Nanobody variants against a bacterial YdhG-like domain-containing protein

Target sequence: MWTCPKCGRTFKHENQSHYCGEVHTIKEYIETFDEEQRAYLSEVYDILKSVLPDTTEKISWRMPTFYKHHNLIHFAGFKKHIGLYPGADGVAAFASQCEEKGFKYSKGAIQIPYQKPLPKAFIMDLAKWCLENYQ

Starting nanobody, numbered sequentially along the chain: QVQLVESGGGLVQPGGSLRLSCAASGFTFEDYIMSWVRQAPGEGFEWVSSILPEDITYDGDSAKGRFTTSRDDAKNTLYLQMSNLQPEDTGVYYCATSVLGGPELRFDSWGQGTQVTVSS

The predicted pose of the binder on its target:
Amino acid sequence: MWTCPKCGRTFKHENQSHYCGEVHTIKEYIETFDEEQRAYLSEVYDILKSVLPDTTEKISWRMPTFYKHHNLIHFAGFKKHIGLYPGADGVAAFASQCEEKGFKYSKGAIQIPYQKPLPKAFIMDLAKWCLENYQ
Amino acid sequence: QVQLVESGGGLVQPGGSLRLSCAASGFTFEDYIMSWVRQAPGEGFEWVSSILPEDITYDGDSAKGRFTTSRDDAKNTLYLQMSNLQPEDTGVYYCATSVLGGPELRFDSWGQGTQVTVSS
């Protein structure tokens, strides 16, 4: 049993990844992960920021969030993948590409395995789609 | 077919505890965000809590400090452990799949609900 020194919550495993209660920015969120995961999450953040320049960044639903009038897209770090949450319409619009690339997806989420290189064009196109379609 | 079946409701005295279960089938449970939502008699729906993949929880105001949400992905089951129940917690409790992103949180598939009654 391990108690996070930052937020005081108790977890089953030492240094267990979690949404820490003192996290208010996407950079702070990323810092709660181990070195390998931080590198991947930082790359996702940079990609999203590059195509969403006029958006608000926040933590919503315990996840990094890009917002403009509405939540546009969320992302999160998981044990073996990055989760992208572009809404049901976003997943539907990109389902064929997910199948081609071997990405698991559900009605509201797309899973990107930790891999080198990350699929930059896919992530950019998905985020642009969310920006254009959720006005 | 997505199916969600809640159980574990019942009559309990104030200060009591109940554990609700939601049996899920027809989808890859471990990949979904799952939520508890409740409806008091004559009122609208109130979001209670959500749990993301890998047990990341997010609680509404009514759940903080009293309710614990968990999931067992091997059994495709969502749980709500309720403690220190009060009459205002009376209502029908629903398990739902949840979709994030875009304009708002959406509850996509729902169970039929389980009745919780807290009465002195």

All structures and outcomes here are computed predictions of the binding interface, not measurements.

The first variant makes the nanobody changes E54D/R106E. E54, in CDR2, packs against target F78 and K79 and hydrogen bonds to the K79 backbone, while R106, in CDR3, sits near the like charge of target K107. The variant is predicted to bind far worse, and the starting design remains the baseline. D54 keeps the hydrogen bond but no longer packs on K79, E106 only grazes target W61, and nanobody I56 loses target R62. Aspartate may be too short, though either change could be responsible.

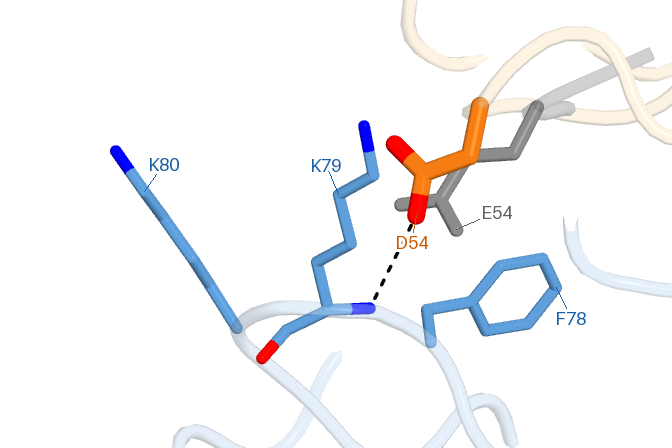
E54D beside target F78, K79 and K80, with the old side chain in gray, the new one in orange and target residues in blue. These views use one predicted model apiece and draw its polar contacts as dashes; a bond that most other predictions lack is treated as absent in the text.

Y58W/V99R enlarges two side chains. Y58 in CDR2 lies against target W61 and R62, and V99 in CDR3 against target G87 and A88. Computed binding drops sharply, and both changes are discarded. The model cannot place this variant reliably, so there are no new contacts to read. Crowding at either site is possible.

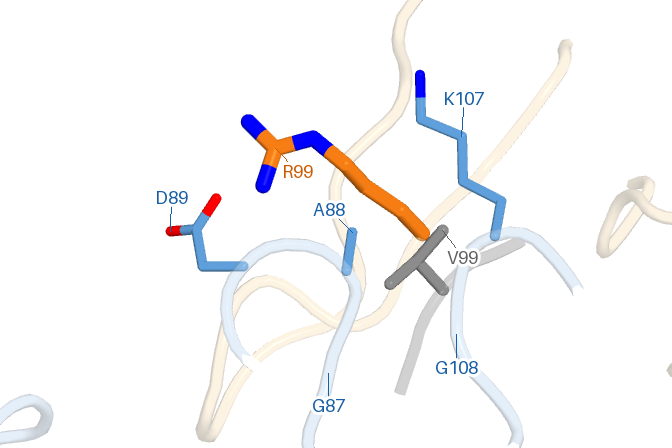
V99R with target G87, A88, D89, K107 and G108.

G101L/G102N replaces neighboring CDR3 glycines. G101 brushes target N71, L72, H74 and Y85 through G87, and G102 makes a backbone hydrogen bond with target N71. Predicted binding is much weaker, so the baseline stands. Again no reliable complex emerges. The loop may need the small size or flexibility of G101, but that change is not tested alone.

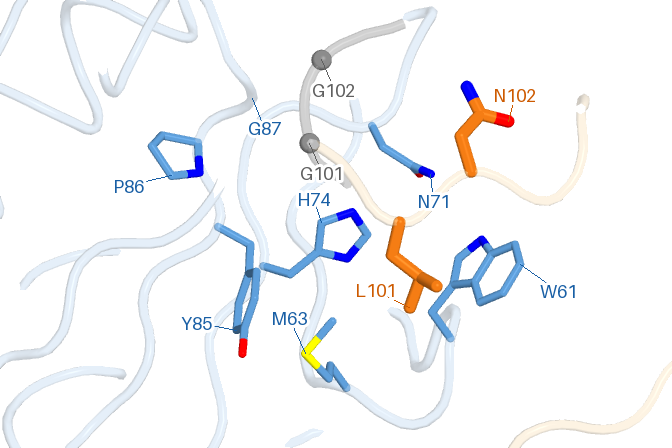
G101L/G102N laid onto the baseline pose, with target W61, M63, N71, H74, Y85, P86 and G87.

L100I/G102S alters the same loop. L100 packs on target W61 and shares a backbone hydrogen bond with target G87, while G102 bonds to target N71. This variant is predicted to bind far worse and is dropped. I100 touches W61 and target M63 but loses the G87 bond, and S102 bonds to the target backbone from N71 to I73. Meanwhile nanobody L52, P53 and I56 lose target M63, F78 and R62, respectively. The gains in CDR3 seem to come at the expense of CDR2.

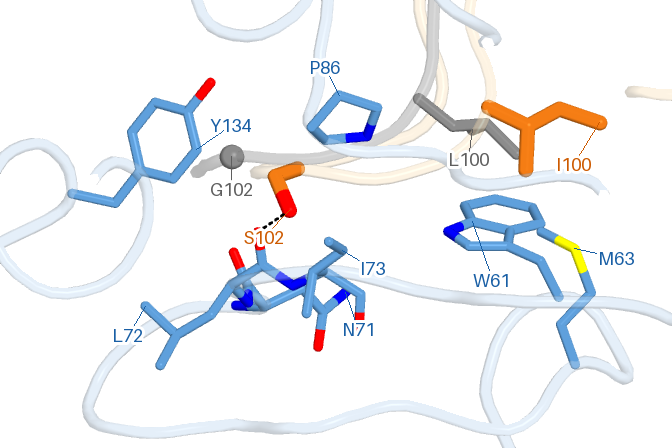
L100I/G102S among target W61, M63, N71, L72, I73, P86 and Y134.

P53G removes the CDR2 proline ring that rests on target F78. Computed binding goes down steeply, and the proline stays. No dependable pose is found. Glycine probably gives up both a nonpolar contact and the stiffness that shapes this loop.

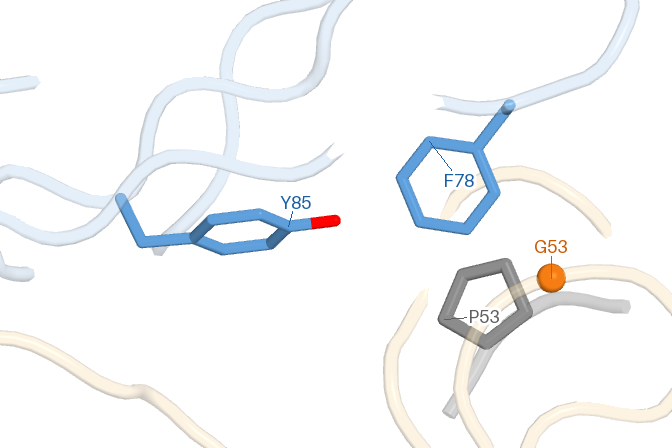
P53G near target F78 and Y85.

E54Q swaps an acid for an amide of similar size, where E54 contacts target F78 and K79. The variant is predicted to bind much worse and is set aside. Q54 keeps F78 and the bond to the K79 backbone, but its packing on K79 disappears, as does the backbone bond from nanobody T57 to target R62. A negative charge likely helps beside these target lysines, K79 and K80.

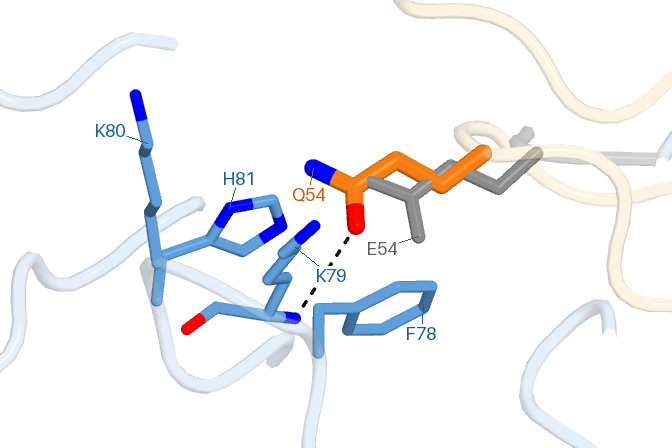
E54Q beside target F78, K79, K80 and H81.

D31P/Y58I changes CDR1 and CDR2. D31 forms a salt bridge with target K104 and a hydrogen bond to target Q111, and Y58 packs on target W61 and R62. Computed binding goes up, making this the baseline. P31 packs on target Y105, S106 and Q111 and bonds to S106 through its backbone, while nanobody E30 takes up a hydrogen bond to Q111. I58 keeps the tyrosine's partners. A stiffer, better seated CDR1 may outweigh the lost salt bridge, although the credit cannot be divided between the changes.

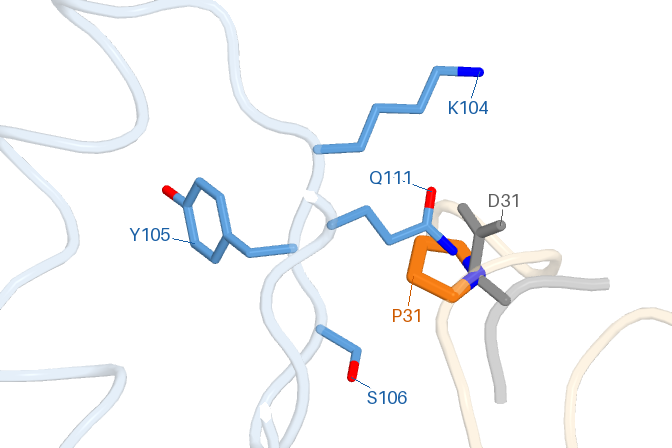
D31P against target K104, Y105, S106 and Q111.

In I58M/G102Y, the outgoing isoleucine touches target W61 and R62, and the glycine bonds to the target N71 backbone. Predicted binding is essentially unchanged, and the baseline is kept. M58 holds the same partners, and Y102 packs on target H70, but the backbone bonds to N71 and from nanobody L100 to target G87 are gone. Position 102 apparently has room for a large side chain, with gains and losses perhaps cancelling.

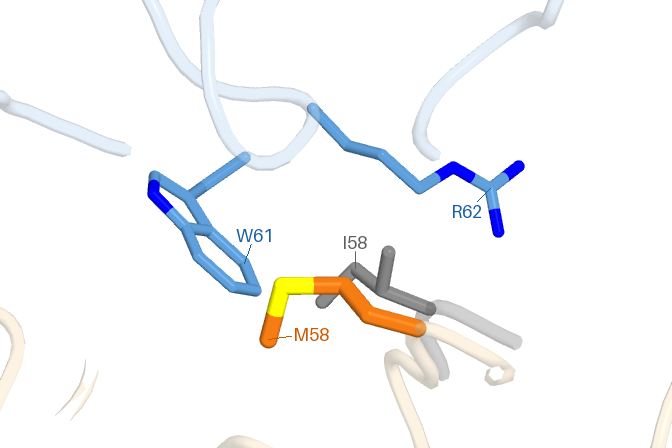
I58M next to target W61 and R62.

S50T/G102Q replaces a CDR2 serine that skims target W61 and the glycine bonded to target N71. The variant is predicted to bind better and becomes the baseline. T50 still touches W61 only lightly. Q102 packs on target H70, N71 and Y134 and hydrogen bonds to the N71 backbone, although nanobody L100 loses its bond to target G87. Glutamine's reach and polar tip plausibly suit this patch, but T50 may also contribute.

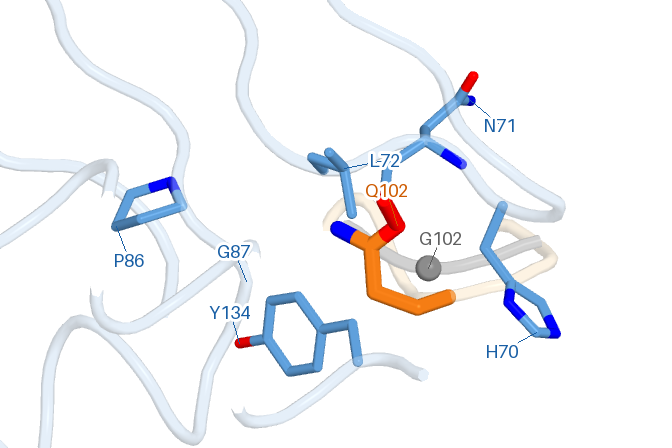
G102Q among target H70, N71, L72, P86, G87 and Y134.

E54A/I58L trims the glutamate that meets target F78 and K79 and reshapes the side chain on target W61 and R62. Computed binding falls a long way, and neither change is kept. The pose is too uncertain to interpret. Losing the charge and reach of E54 would fit the earlier variants, though leucine could share the blame.

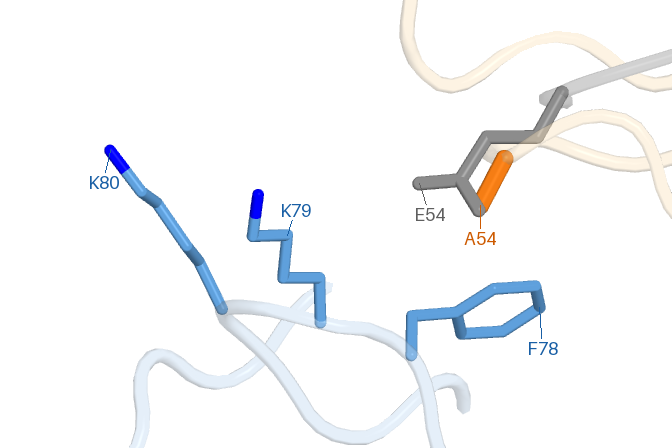
E54A near target F78, K79 and K80.

Y32Q replaces a CDR1 tyrosine that packs on target S106. Computed binding rises, and this variant is the new baseline. Q32 still packs there, and now hydrogen bonds to S106 through both side chain and backbone, and to the backbone of target K107. Nanobody P31 gives up its own S106 bond but gains packing on target K104. A flexible amide seems to match this polar loop better than an aromatic ring.

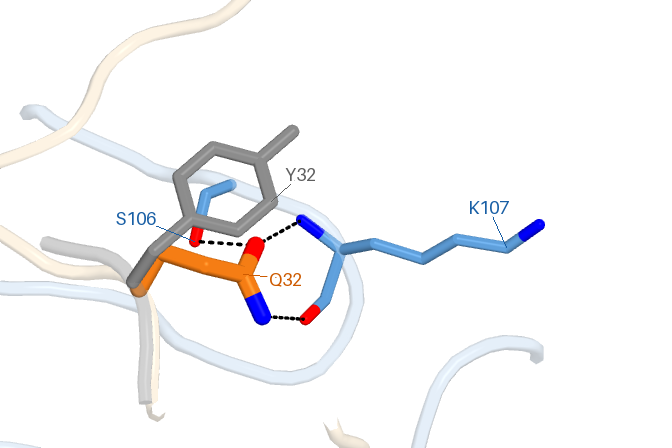
Y32Q with target S106 and K107.

L100F/L105H exchanges two CDR3 leucines for rings. Both pack on target W61, and L100 also touches target H74. The variant is predicted to bind worse, so the leucines stay. Both new residues still meet W61, but F100 trades H74 for target M63, and nanobody E104 loses its packing on W61. Flat rings may fit less well around this tryptophan.

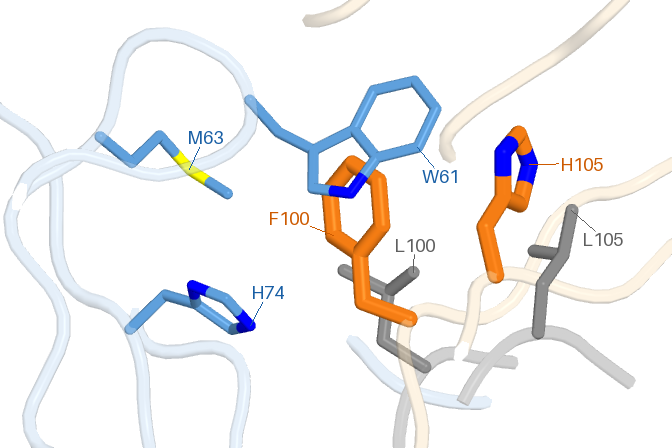
L100F/L105H around target W61, M63 and H74.

I58F/V99Q replaces the isoleucine on target W61 and R62 and the valine on target G87, A88 and K107. Computed binding goes down, leaving the baseline in place. F58 additionally reaches target Y19, and Q99 bonds to the A88 backbone but leaves G87 and K107. Nanobody I56 and T57 lose R62, and Q32 loses its K107 bond. The larger side chains may be displacing their neighbors.

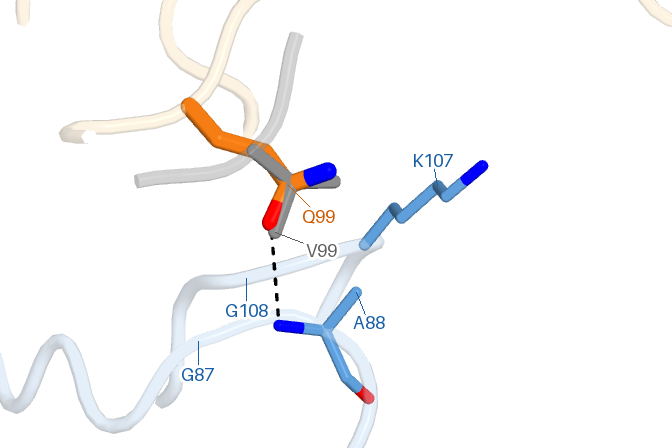
V99Q with target G87, A88, K107 and G108.

E30W changes a CDR1 glutamate that now forms a salt bridge with target K104 and packs on target Q111. Predicted binding is far poorer, and E30 is retained. W30 packs on target H81, K104 and Q111, but the salt bridge is gone and nanobody P31 comes away from target K104, Y105 and S106. The bulky ring probably unseats the loop as well as removing a useful charge.

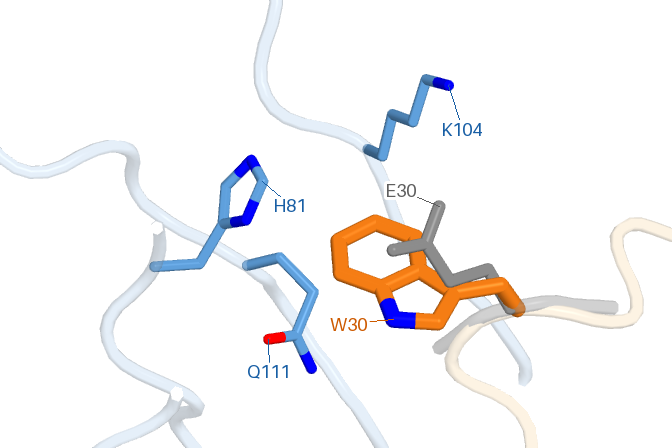
E30W beside target H81, K104 and Q111.

I58L/D108R alters the isoleucine on target W61 and R62 and reverses the charge of a CDR3 aspartate salt-bridged to target K107. The variant is predicted to bind far worse and is not carried forward. The pose shifts, and R108 makes only glancing contact with target A88 and K107. L58 keeps its partners, but nanobody I56 and T57 lose R62. Repulsion from K107 is a likely cause, though both variants containing L58 fare badly.

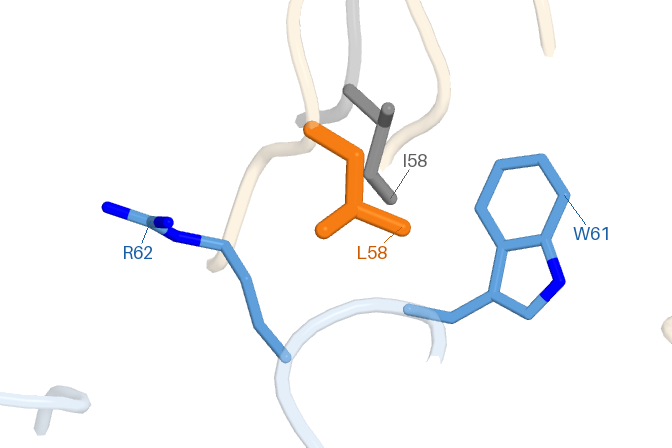
I58L against target W61 and R62.

The best design carries D31P/Y32Q/S50T/Y58I/G102Q and is predicted to bind far better than the start: QVQLVESGGGLVQPGGSLRLSCAASGFTFEPQIMSWVRQAPGEGFEWVSTILPEDITIDGDSAKGRFTTSRDDAKNTLYLQMSNLQPEDTGVYYCATSVLGQPELRFDSWGQGTQVTVSS

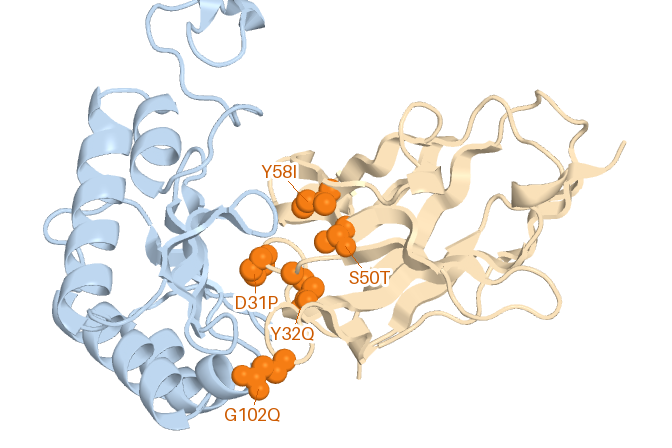
The final complex, with the target in pale blue, the nanobody in pale orange and side chains that differ from the start as orange spheres.

The predictions favor a nanobody that surrounds target W61 with framework W47 and the aliphatic I58, L100 and L105, while I56 and T57 hold target R62 and P53 rests on target F78. They favor acids near the target's lysines, with E30 at K104, E54 at K79 and D108 at K107. Along target K104 to K107, nanobody P31 supplies compact packing and Q32 supplies hydrogen bonds, and Q102 offers a long polar side chain to target H70.

The clearest things to avoid, each tested alone, are glycine at nanobody position 53, a neutral amide at 54 and tryptophan at 30. Paired changes also argue, less firmly, against a positive charge at 108 and larger residues at 99 to 101. Across these models, added contacts tend not to pay when they loosen the hold of CDR1 or CDR2.